# Mutating an antibody against a histidine kinase

A lone cysteine sat in a helix of the binding site on this target, a histidine kinase sequence from Bacteroidota.

Target: MKLPLIRQAQRTSSVAEIEAAIKVLENISETPSLKDEELDLIGELISNLCGALEVHQLIAEGMPEKDAANTFMKKVIGSIDKVVA

Starting antibody Fv: VH: QVQLVQSGAEVKKPGASVKVSCKASGYGGTRGSMHWVRQAPGQGLEWMGYISSGEDERNYHQNFKDRVTMTRDTSISTAYMELSRLRSDDTAVYYCARILIYFPYLPKLRPWGQGTTVTVSS VL: DIVMSQSPSSLSASVGDRVTITCKSSQSLAHDFFTRNVLAWYQQKPGKSPKLLIYWANFLASGVPDRFSGSGSGTDFTLTISSLQPEDFATYYCQQDYEGPTFGQGTKLEIK

In silico complex, binder last:
Amino acid sequence: MKLPLIRQAQRTSSVAEIEAAIKVLENISETPSLKDEELDLIGELISNLCGALEVHQLIAEGMPEKDAANTFMKKVIGSIDKVVA
Amino acid sequence: QVQLVQSGAEVKKPGASVKVSCKASGYGGTRGSMHWVRQAPGQGLEWMGYISSGEDERNYHQNFKDRVTMTRDTSISTAYMELSRLRSDDTAVYYCARILIYFPYLPKLRPWGQGTTVTVSS
Amino acid sequence: DIVMSQSPSSLSASVGDRVTITCKSSQSLAHDFFTRNVLAWYQQKPGKSPKLLIYWANFLASGVPDRFSGSGSGTDFTLTISSLQPEDFATYYCQQDYEGPTFGQGTKLEIK
């Protein structure tokens, strides 16, 4: 999950567009001919798009746009540190 | 679509072992994690464990950890579940089910194998 | 283990009815950092393997009719069939995957 990709998706795309993109990527991921690295890329893209939805929700709840993506990423990092092992 | 095809029905005596195979058809059929779930006659679904791709990580439910071994052979896109020291209450349909995209937030078991009936008769 | 409790254990309904099935978990299924709940719903017909209907509590799996929907968060979840069809005769299971997957005991739906 990468902060620049989350910011780009959130700033340039609506919630509805991101949700549709996630659905398309999930459907494509069922293709029998995909290689492992292609599935890993699809999974990473879905993760970044889900992150962009979280940033949209923080903004909708009143958080300033400039702060929302960083706040989400701190939550992700905090969760990873908590689950170490 | 990826399809999971399981080995045929087994009849076993108490104390024996059974090894059920699950072959993934299609390209890249060993990726993700392969889960095993059983269902005793007239009962609900019981999760047994999984084997993940890449690092061969295995995670067995406590009820099975002393008797179950999950393995895979990536060269033939096949996963295996072996249950030892069988007893009559191990009589069930055994399913394999898969998560194609490994990501900890996608709890989505599909596809499922057709099931393998294992009968343990005393 | 996280215990999953479904209700009712069985029900009968007519074609066209709105049906709801509930699922309660012994602890929250809220994801650590996504606004998602780590819960799925499956349909199983006699002699068949389970079929995924809903994941993340309210996401419709591909190929599933839109008369199926999921709702709820935290510990309380609901599967709804808005207009029951004859092919919906089945047993329905909820499943958490927050911590070592576990299933509800199932809800058998019979069509009158």
């Amino acid at each position: 999950m990468k902060l620049p990709l989350i910011r780009q998706a959130q700033r340039t795309s609506s919630v509805a567009e991101i949700e549709a993109a996630i659905k398309v990527l999930e459907n494509i991921s069922e293709t029998p001919s995909l290689k492992d690295e292609e599935l890993d890329l699809i999974g990473e893209l879905i993760s970044n798009l889900c992150g962009a939805l979280e940033v949209h929700q923080l903004i909708a709840e009143g958080m300033p746009e400039k702060d929302a993506a960083n706040t989400f990423m701190k939550k992700v990092i905090g969760s990873i540190d908590k689950v170490v092992a | 679509q990826v399809q999971l095809v399981q080995s045929g029905a087994e009849v076993k005596k108490p104390g024996a072992s059974v090894k059920v195979s699950c072959k993934a058809s299609g390209y890249g059929g060993t990726r993700g994690s392969m889960h095993w779930v059983r269902q005793a006659p007239g009962q609900g679904l019981e999760w047994m464990g999984y084997i993940s791709s890449g690092e061969d990580e295995r995670n067995y439910h406590q009820n099975f950890k002393d008797r179950v071994t999950m393995t895979r052979d990536t060269s033939i896109s096949t996963a295996y579940m072996e249950l030892s020291r069988l007893r009559s209450d191990d009589t069930a349909v055994y399913y394999c089910a898969r998560i194609l995209i490994y990501f900890p937030y996608l709890p989505k078991l599909r596809p499922w194998g057709q099931g393998t009936t294992v009968t343990v008769s005393s | 283990d996280i215990v999953m409790s479904q209700s009712p254990s069985s029900l009968s309904a007519s074609v066209g009815d709105r049906v709801t099935i509930t699922c309660k978990s012994s602890q929250s299924l809220a994801h650590d950092f996504f606004t998602r709940n780590v819960l799925a719903w499956y349909q199983q017909k006699p002699g068949k393997s389970p079929k995924l209907l809903i994941y993340w509590a309210n996401f419709l799996a591909s190929g599933v009719p839109d008369r199926f929907s999921g709702s709820g968060s935290g510990t309380d979840f609901t599967l709804t069939i808005s207009s029951l069809q004859p092919e919906d005769f089945a047993t329905y299971y909820c499943q958490q995957d927050y911590e070592g997957p576990t299933f509800g005991q199932g809800t058998k739906l019979e069509i009158k």

Antibody residues carry H: (heavy) or L: (light), target residues have no prefix, and numbering is sequential along each chain. All structures and outcomes were computed, not measured, so real binding may differ. Each round was compared with the baseline, the best design so far, and only improvements were carried forward.

## Round 1: L:D32S + L:F34Y

In CDR-L1, L:Asp32 grazed Lys75, Ser79 and Val83, while L:Phe34 rested against Met1, Cys50 and Phe72. The pair was predicted to diminish binding sharply. No reliable pose emerged, leaving the cause unclear.

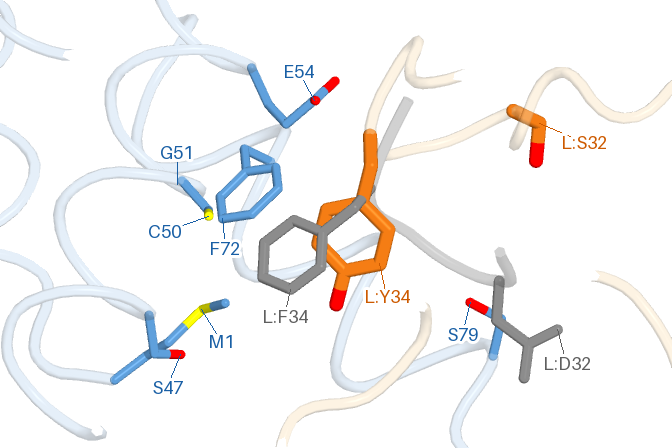
L:D32S + L:F34Y near Met1, Cys50 and Phe72, with old side chains gray, new ones orange and target residues blue. Each close-up shows one of several predicted models, with close polar atoms joined by dashes; some don't hold up in repeat predictions, and the text doesn't count them.

## Round 2: H:G28T + H:G29S

In CDR-H1, H:Gly28 brushed Pro32 and Asp36, and H:Gly29 had no lasting contact. The variant was a better predicted binder and became the baseline.

H:Thr28 and H:Ser29 formed backbone-to-backbone hydrogen bonds with Pro32 and Leu34, respectively. The threonine also packed along Ser33 to Lys35, while H:Ser29 and H:Thr30 hydrogen-bonded to Asp36. Replacing flexible glycines probably steadied the antibody loop against the target loop.

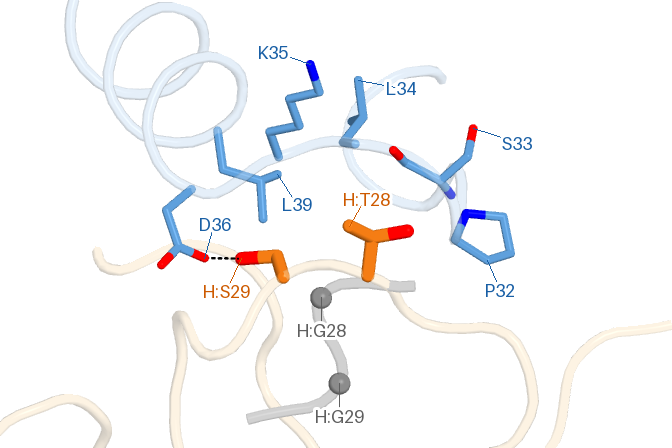
H:G28T + H:G29S beside Pro32 to Asp36.

## Round 3: L:F33L + L:F34Y

L:Phe33 lay against Met1, Phe72, Lys75, Val76 and Ser79, sharing the first two with L:Phe34. These mutations made a poorer predicted binder. Neither replacement reached Phe72, suggesting that the phenylalanine pair filled this largely hydrophobic patch better.

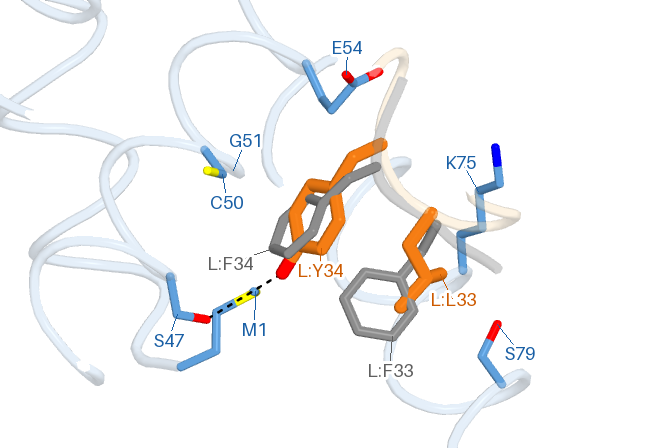
L:F33L + L:F34Y near Met1, Cys50 and Lys75.

## Round 4: H:S29K + L:T35F

H:Ser29 hydrogen-bonded to Leu34 and Asp36, as CDR-L1's L:Thr35 did to Glu54 and Gln57. Predicted binding diminished greatly, and the complex could not be modelled with confidence. Bulky side chains may not have fitted where small hydroxyl-bearing ones had.

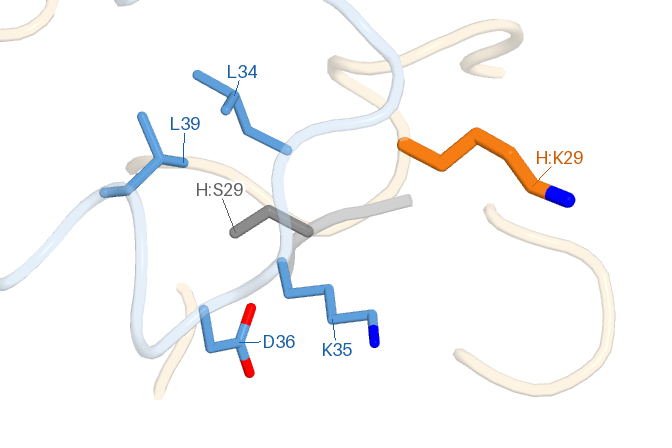
H:S29K laid onto the earlier pose, near Leu34 and Asp36.

## Round 5: H:L100F + H:I101L

In CDR-H3, H:Leu100 touched Glu30, and H:Ile101 met the target's Ser29 and Leu39. Predicted binding was about the same. The replacements kept those contacts and added Gly43, while H:Phe103 lost its packing against Ser47. Both positions seemed tolerant of hydrophobic swaps.

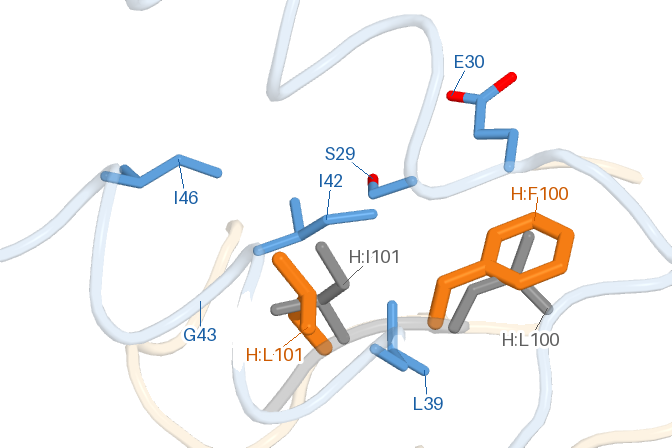
H:L100F + H:I101L near Glu30, Leu39 and Gly43.

## Round 6: H:R31E + L:F59L

H:Arg31 formed salt bridges with Asp36 and Asp40 and leaned on Leu39; L:Phe59, in CDR-L2, skimmed Glu26. The result was a far poorer predicted binder, with no dependable pose. Repulsion between the new glutamate and the aspartates was a plausible cause.

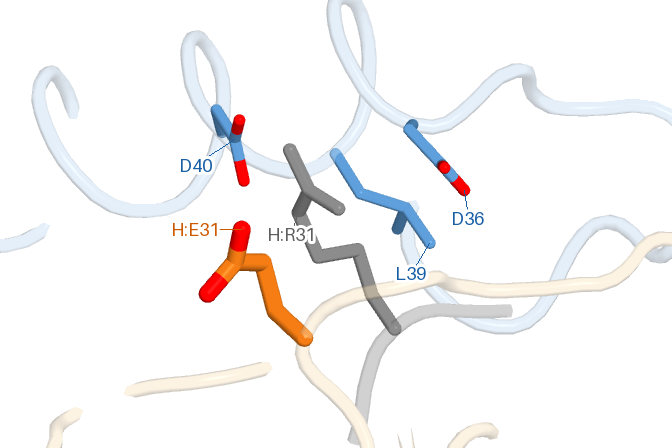
H:R31E laid onto the earlier pose, near Asp36 and Asp40.

## Round 7: H:T28L + L:S62Y

H:Thr28 bonded to Pro32 and lined Ser33 to Lys35, while CDR-L2's L:Ser62 scarcely reached Asn27 and Glu30. The mutations left predicted binding essentially unchanged. H:Leu28 packed less widely but kept the backbone bond, perhaps the more important contact, and L:Tyr62 settled against Asn27.

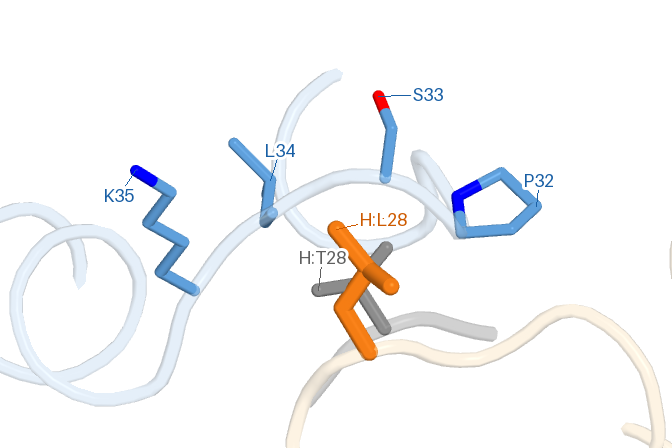
H:T28L beside Pro32 to Lys35.

## Round 8: L:F33H + L:S62M

L:Phe33 covered the patch around Met1 and Phe72, whereas L:Ser62 only grazed Asn27 and Glu30. This pair was predicted to diminish binding. L:His33 hydrogen-bonded to Ser79 and L:Met62 met Asn27, but positions L:33 and L:34 both lost Met1 and Phe72. A polar bond apparently could not replace that hydrophobic packing.

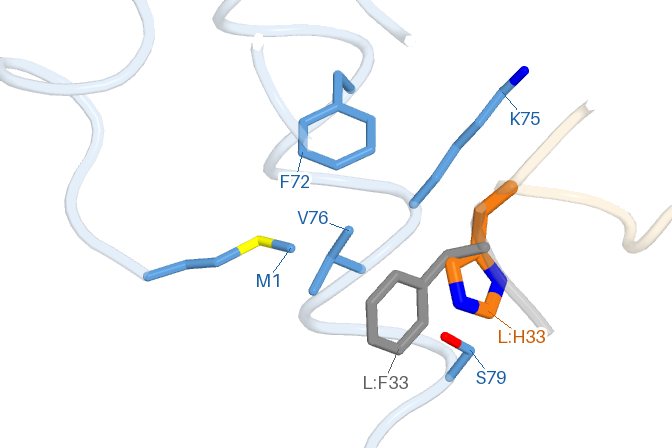
L:F33H near Met1, Phe72 and Ser79.

## Round 9: H:R31V + H:I101S

H:Arg31 paired with Asp36 and Asp40, and H:Ile101 touched the target's Ser29 and Leu39. A much poorer predicted binder resulted, and it could not be placed reliably. Losing the positive charge, the hydrophobic isoleucine or both may have been responsible.

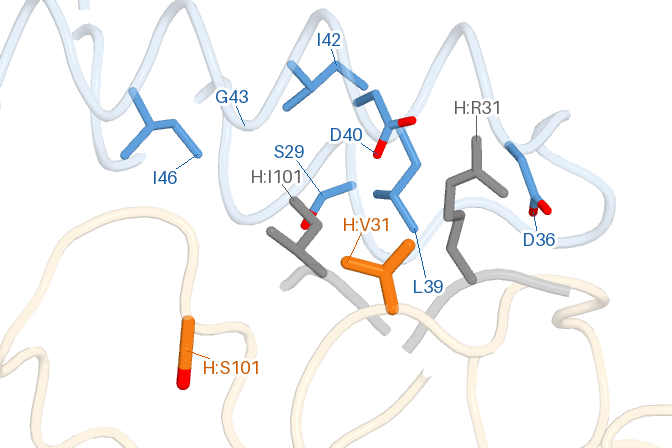
H:R31V + H:I101S near Asp36, Leu39 and Asp40.

## Round 10: L:F34Y + L:R36Y

L:Phe34 contacted Met1, Cys50 and Phe72, while nearby L:Arg36 brushed Ile22, Cys50 and Leu53. The two tyrosines were predicted to diminish binding.

L:Tyr34 kept the old contacts and hydrogen-bonded to Ser47, and L:Tyr36 packed against Cys50. However, L:Thr35 lost a hydrogen bond to Glu54 and L:Tyr55 lost one to Glu26, possibly outweighing the gains.

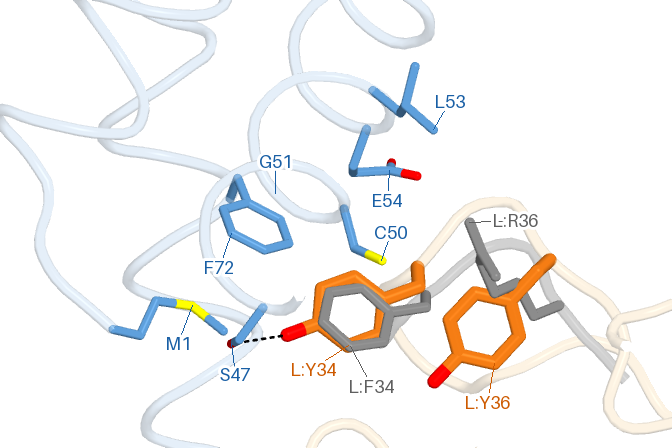
L:F34Y + L:R36Y near Ser47, Cys50 and Glu54.

## Round 11: H:L100R + H:F103I

H:Leu100 rested on Glu30, and H:Phe103 on Ile46 and Ser47. The variant was a poorer predicted binder.

H:Arg100 hydrogen-bonded to the target backbone from Ser29 to Pro32, while H:Ile103 retained only Ile46. Meanwhile, H:Ser29 lost its bond to Leu34, and H:Thr30 its bonds to Asp36. The arginine may have disturbed CDR-H1's hold on the same target loop.

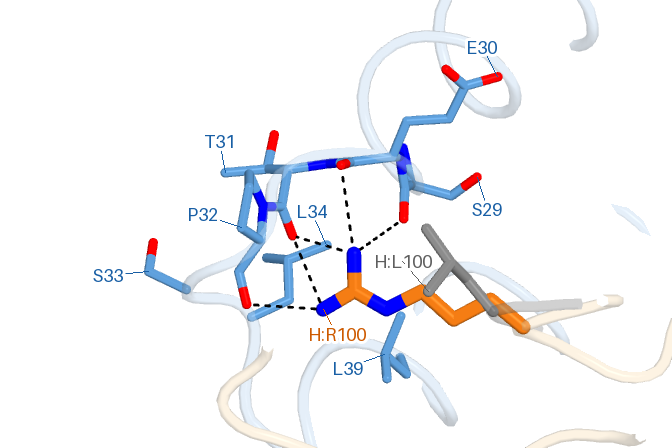
H:L100R beside the target's Ser29 to Leu34.

## Round 12: H:G32F + L:F59S

H:Gly32, in CDR-H1, made no persistent contact, and L:Phe59 just reached Glu26. Together the mutations were predicted to boost binding, and both entered the baseline.

H:Phe32 still had no stable target contact and L:Ser59 merely grazed Lys23, so the benefit was probably indirect. Elsewhere, H:Tyr102 gained a hydrogen bond to the target's Ser29, H:Phe103 reached Met1, and L:Arg36 formed a salt bridge with Glu26. Neither mutation could be credited alone.

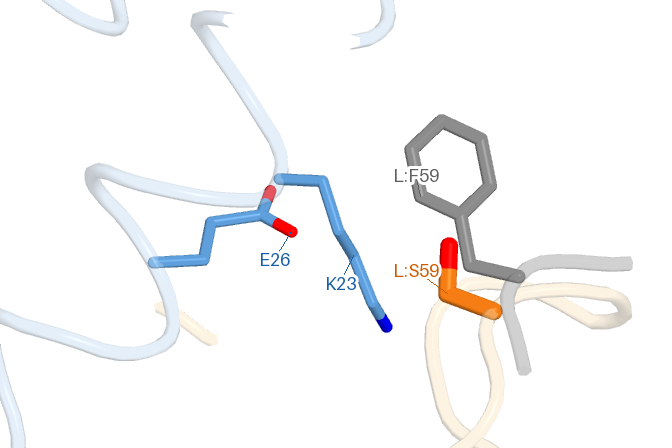
L:F59S near Lys23 and Glu26.

## Round 13: H:F103Y + H:Y105P

H:Phe103 packed against Met1 and Ser47, its backbone bonding to Glu44 and Ser47; H:Tyr105 brushed Val84. Predicted binding hardly moved. H:Tyr103 held only Ser47, and H:Pro105 had no steady partner. The contacts did not explain why these losses were tolerated.

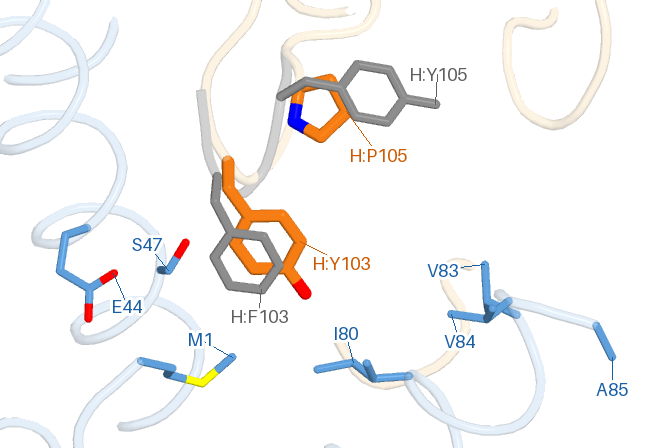
H:F103Y + H:Y105P near Met1, Ser47 and Val84.

## Round 14: H:Y102V + L:F33I

H:Tyr102 bonded to the target's Ser29 and lay across Leu39, Gly43 and Ile46, while L:Phe33 occupied the Phe72 patch. The variant was a comparable predicted binder. H:Val102 made only faint contacts, but L:Ile33 kept Phe72, Val76 and Ser79 and bonded through its backbone to Lys75, perhaps compensating.

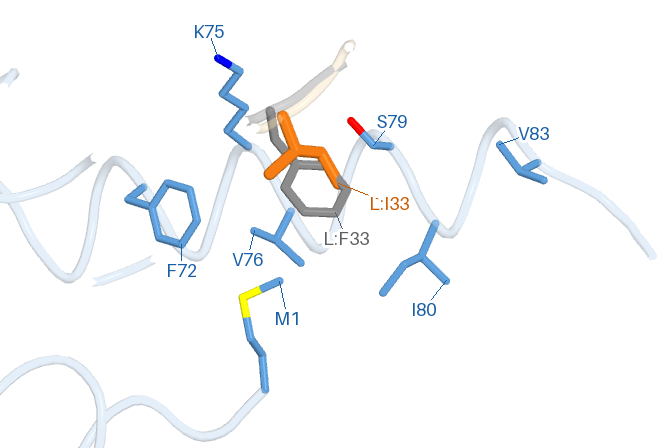
L:F33I near Phe72, Lys75 and Val76.

## Round 15: L:D32S + L:F34Y

The first round's pair recurred on the current baseline, where L:Asp32 skimmed Lys75 and Ser79, and L:Phe34 touched Met1, Ser47, Cys50 and Phe72. It was again predicted to diminish binding severely.

L:Ser32 grazed Lys75, L:Tyr34 kept only Cys50, H:Phe103 lost Met1, and L:Thr35 lost its bond to Gln57. The added hydroxyl may have suited the patch poorly, or the aspartate may have supported the loop's shape.

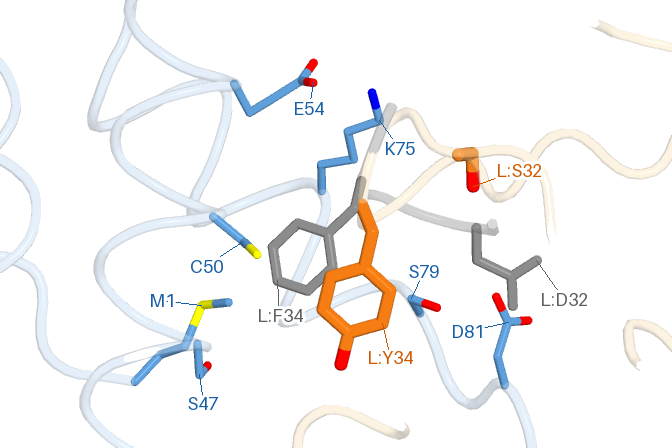
L:D32S + L:F34Y near Met1, Cys50 and Lys75.

## The resulting design

The best design carried H:G28T + H:G29S + H:G32F + L:F59S. It was a far better predicted binder than the start, with moderate confidence in its modelled interface.

Final sequence: VH: QVQLVQSGAEVKKPGASVKVSCKASGYTSTRFSMHWVRQAPGQGLEWMGYISSGEDERNYHQNFKDRVTMTRDTSISTAYMELSRLRSDDTAVYYCARILIYFPYLPKLRPWGQGTTVTVSS VL: DIVMSQSPSSLSASVGDRVTITCKSSQSLAHDFFTRNVLAWYQQKPGKSPKLLIYWANSLASGVPDRFSGSGSGTDFTLTISSLQPEDFATYYCQQDYEGPTFGQGTKLEIK

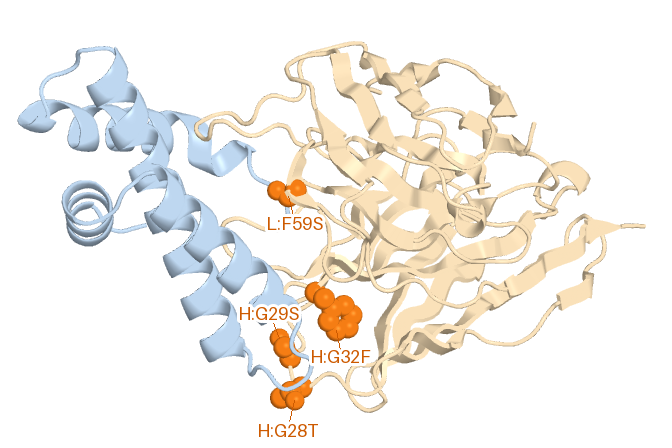
The final complex, with the target pale blue, the antibody pale orange and mutated side chains as orange spheres.

## What this target wants

In CDR-H1, the predictions favored backbone pairing with Pro32 and Leu34, using threonine or leucine at H:28 and a small polar serine at H:29, plus a positive H:Arg31 facing Asp36 and Asp40. In CDR-L1, they favored hydrophobic side chains reaching Phe72 from L:33 and L:34, with L:Thr35 bonding to Glu54 and Gln57.

CDR-H3 covered the helix from Leu39 to Ser47 and tolerated several uncharged swaps. Basic H:Lys108, H:Arg110 and L:Arg36 complemented Glu30 and Glu26, and H:Phe32 with L:Ser59 appeared to help indirectly.

The predictions disfavored variants that removed H:Arg31, enlarged H:29 and L:35, or introduced H:Arg100, L:His33 or L:Tyr34. Because all mutations came in pairs, each single-position preference remained an inference.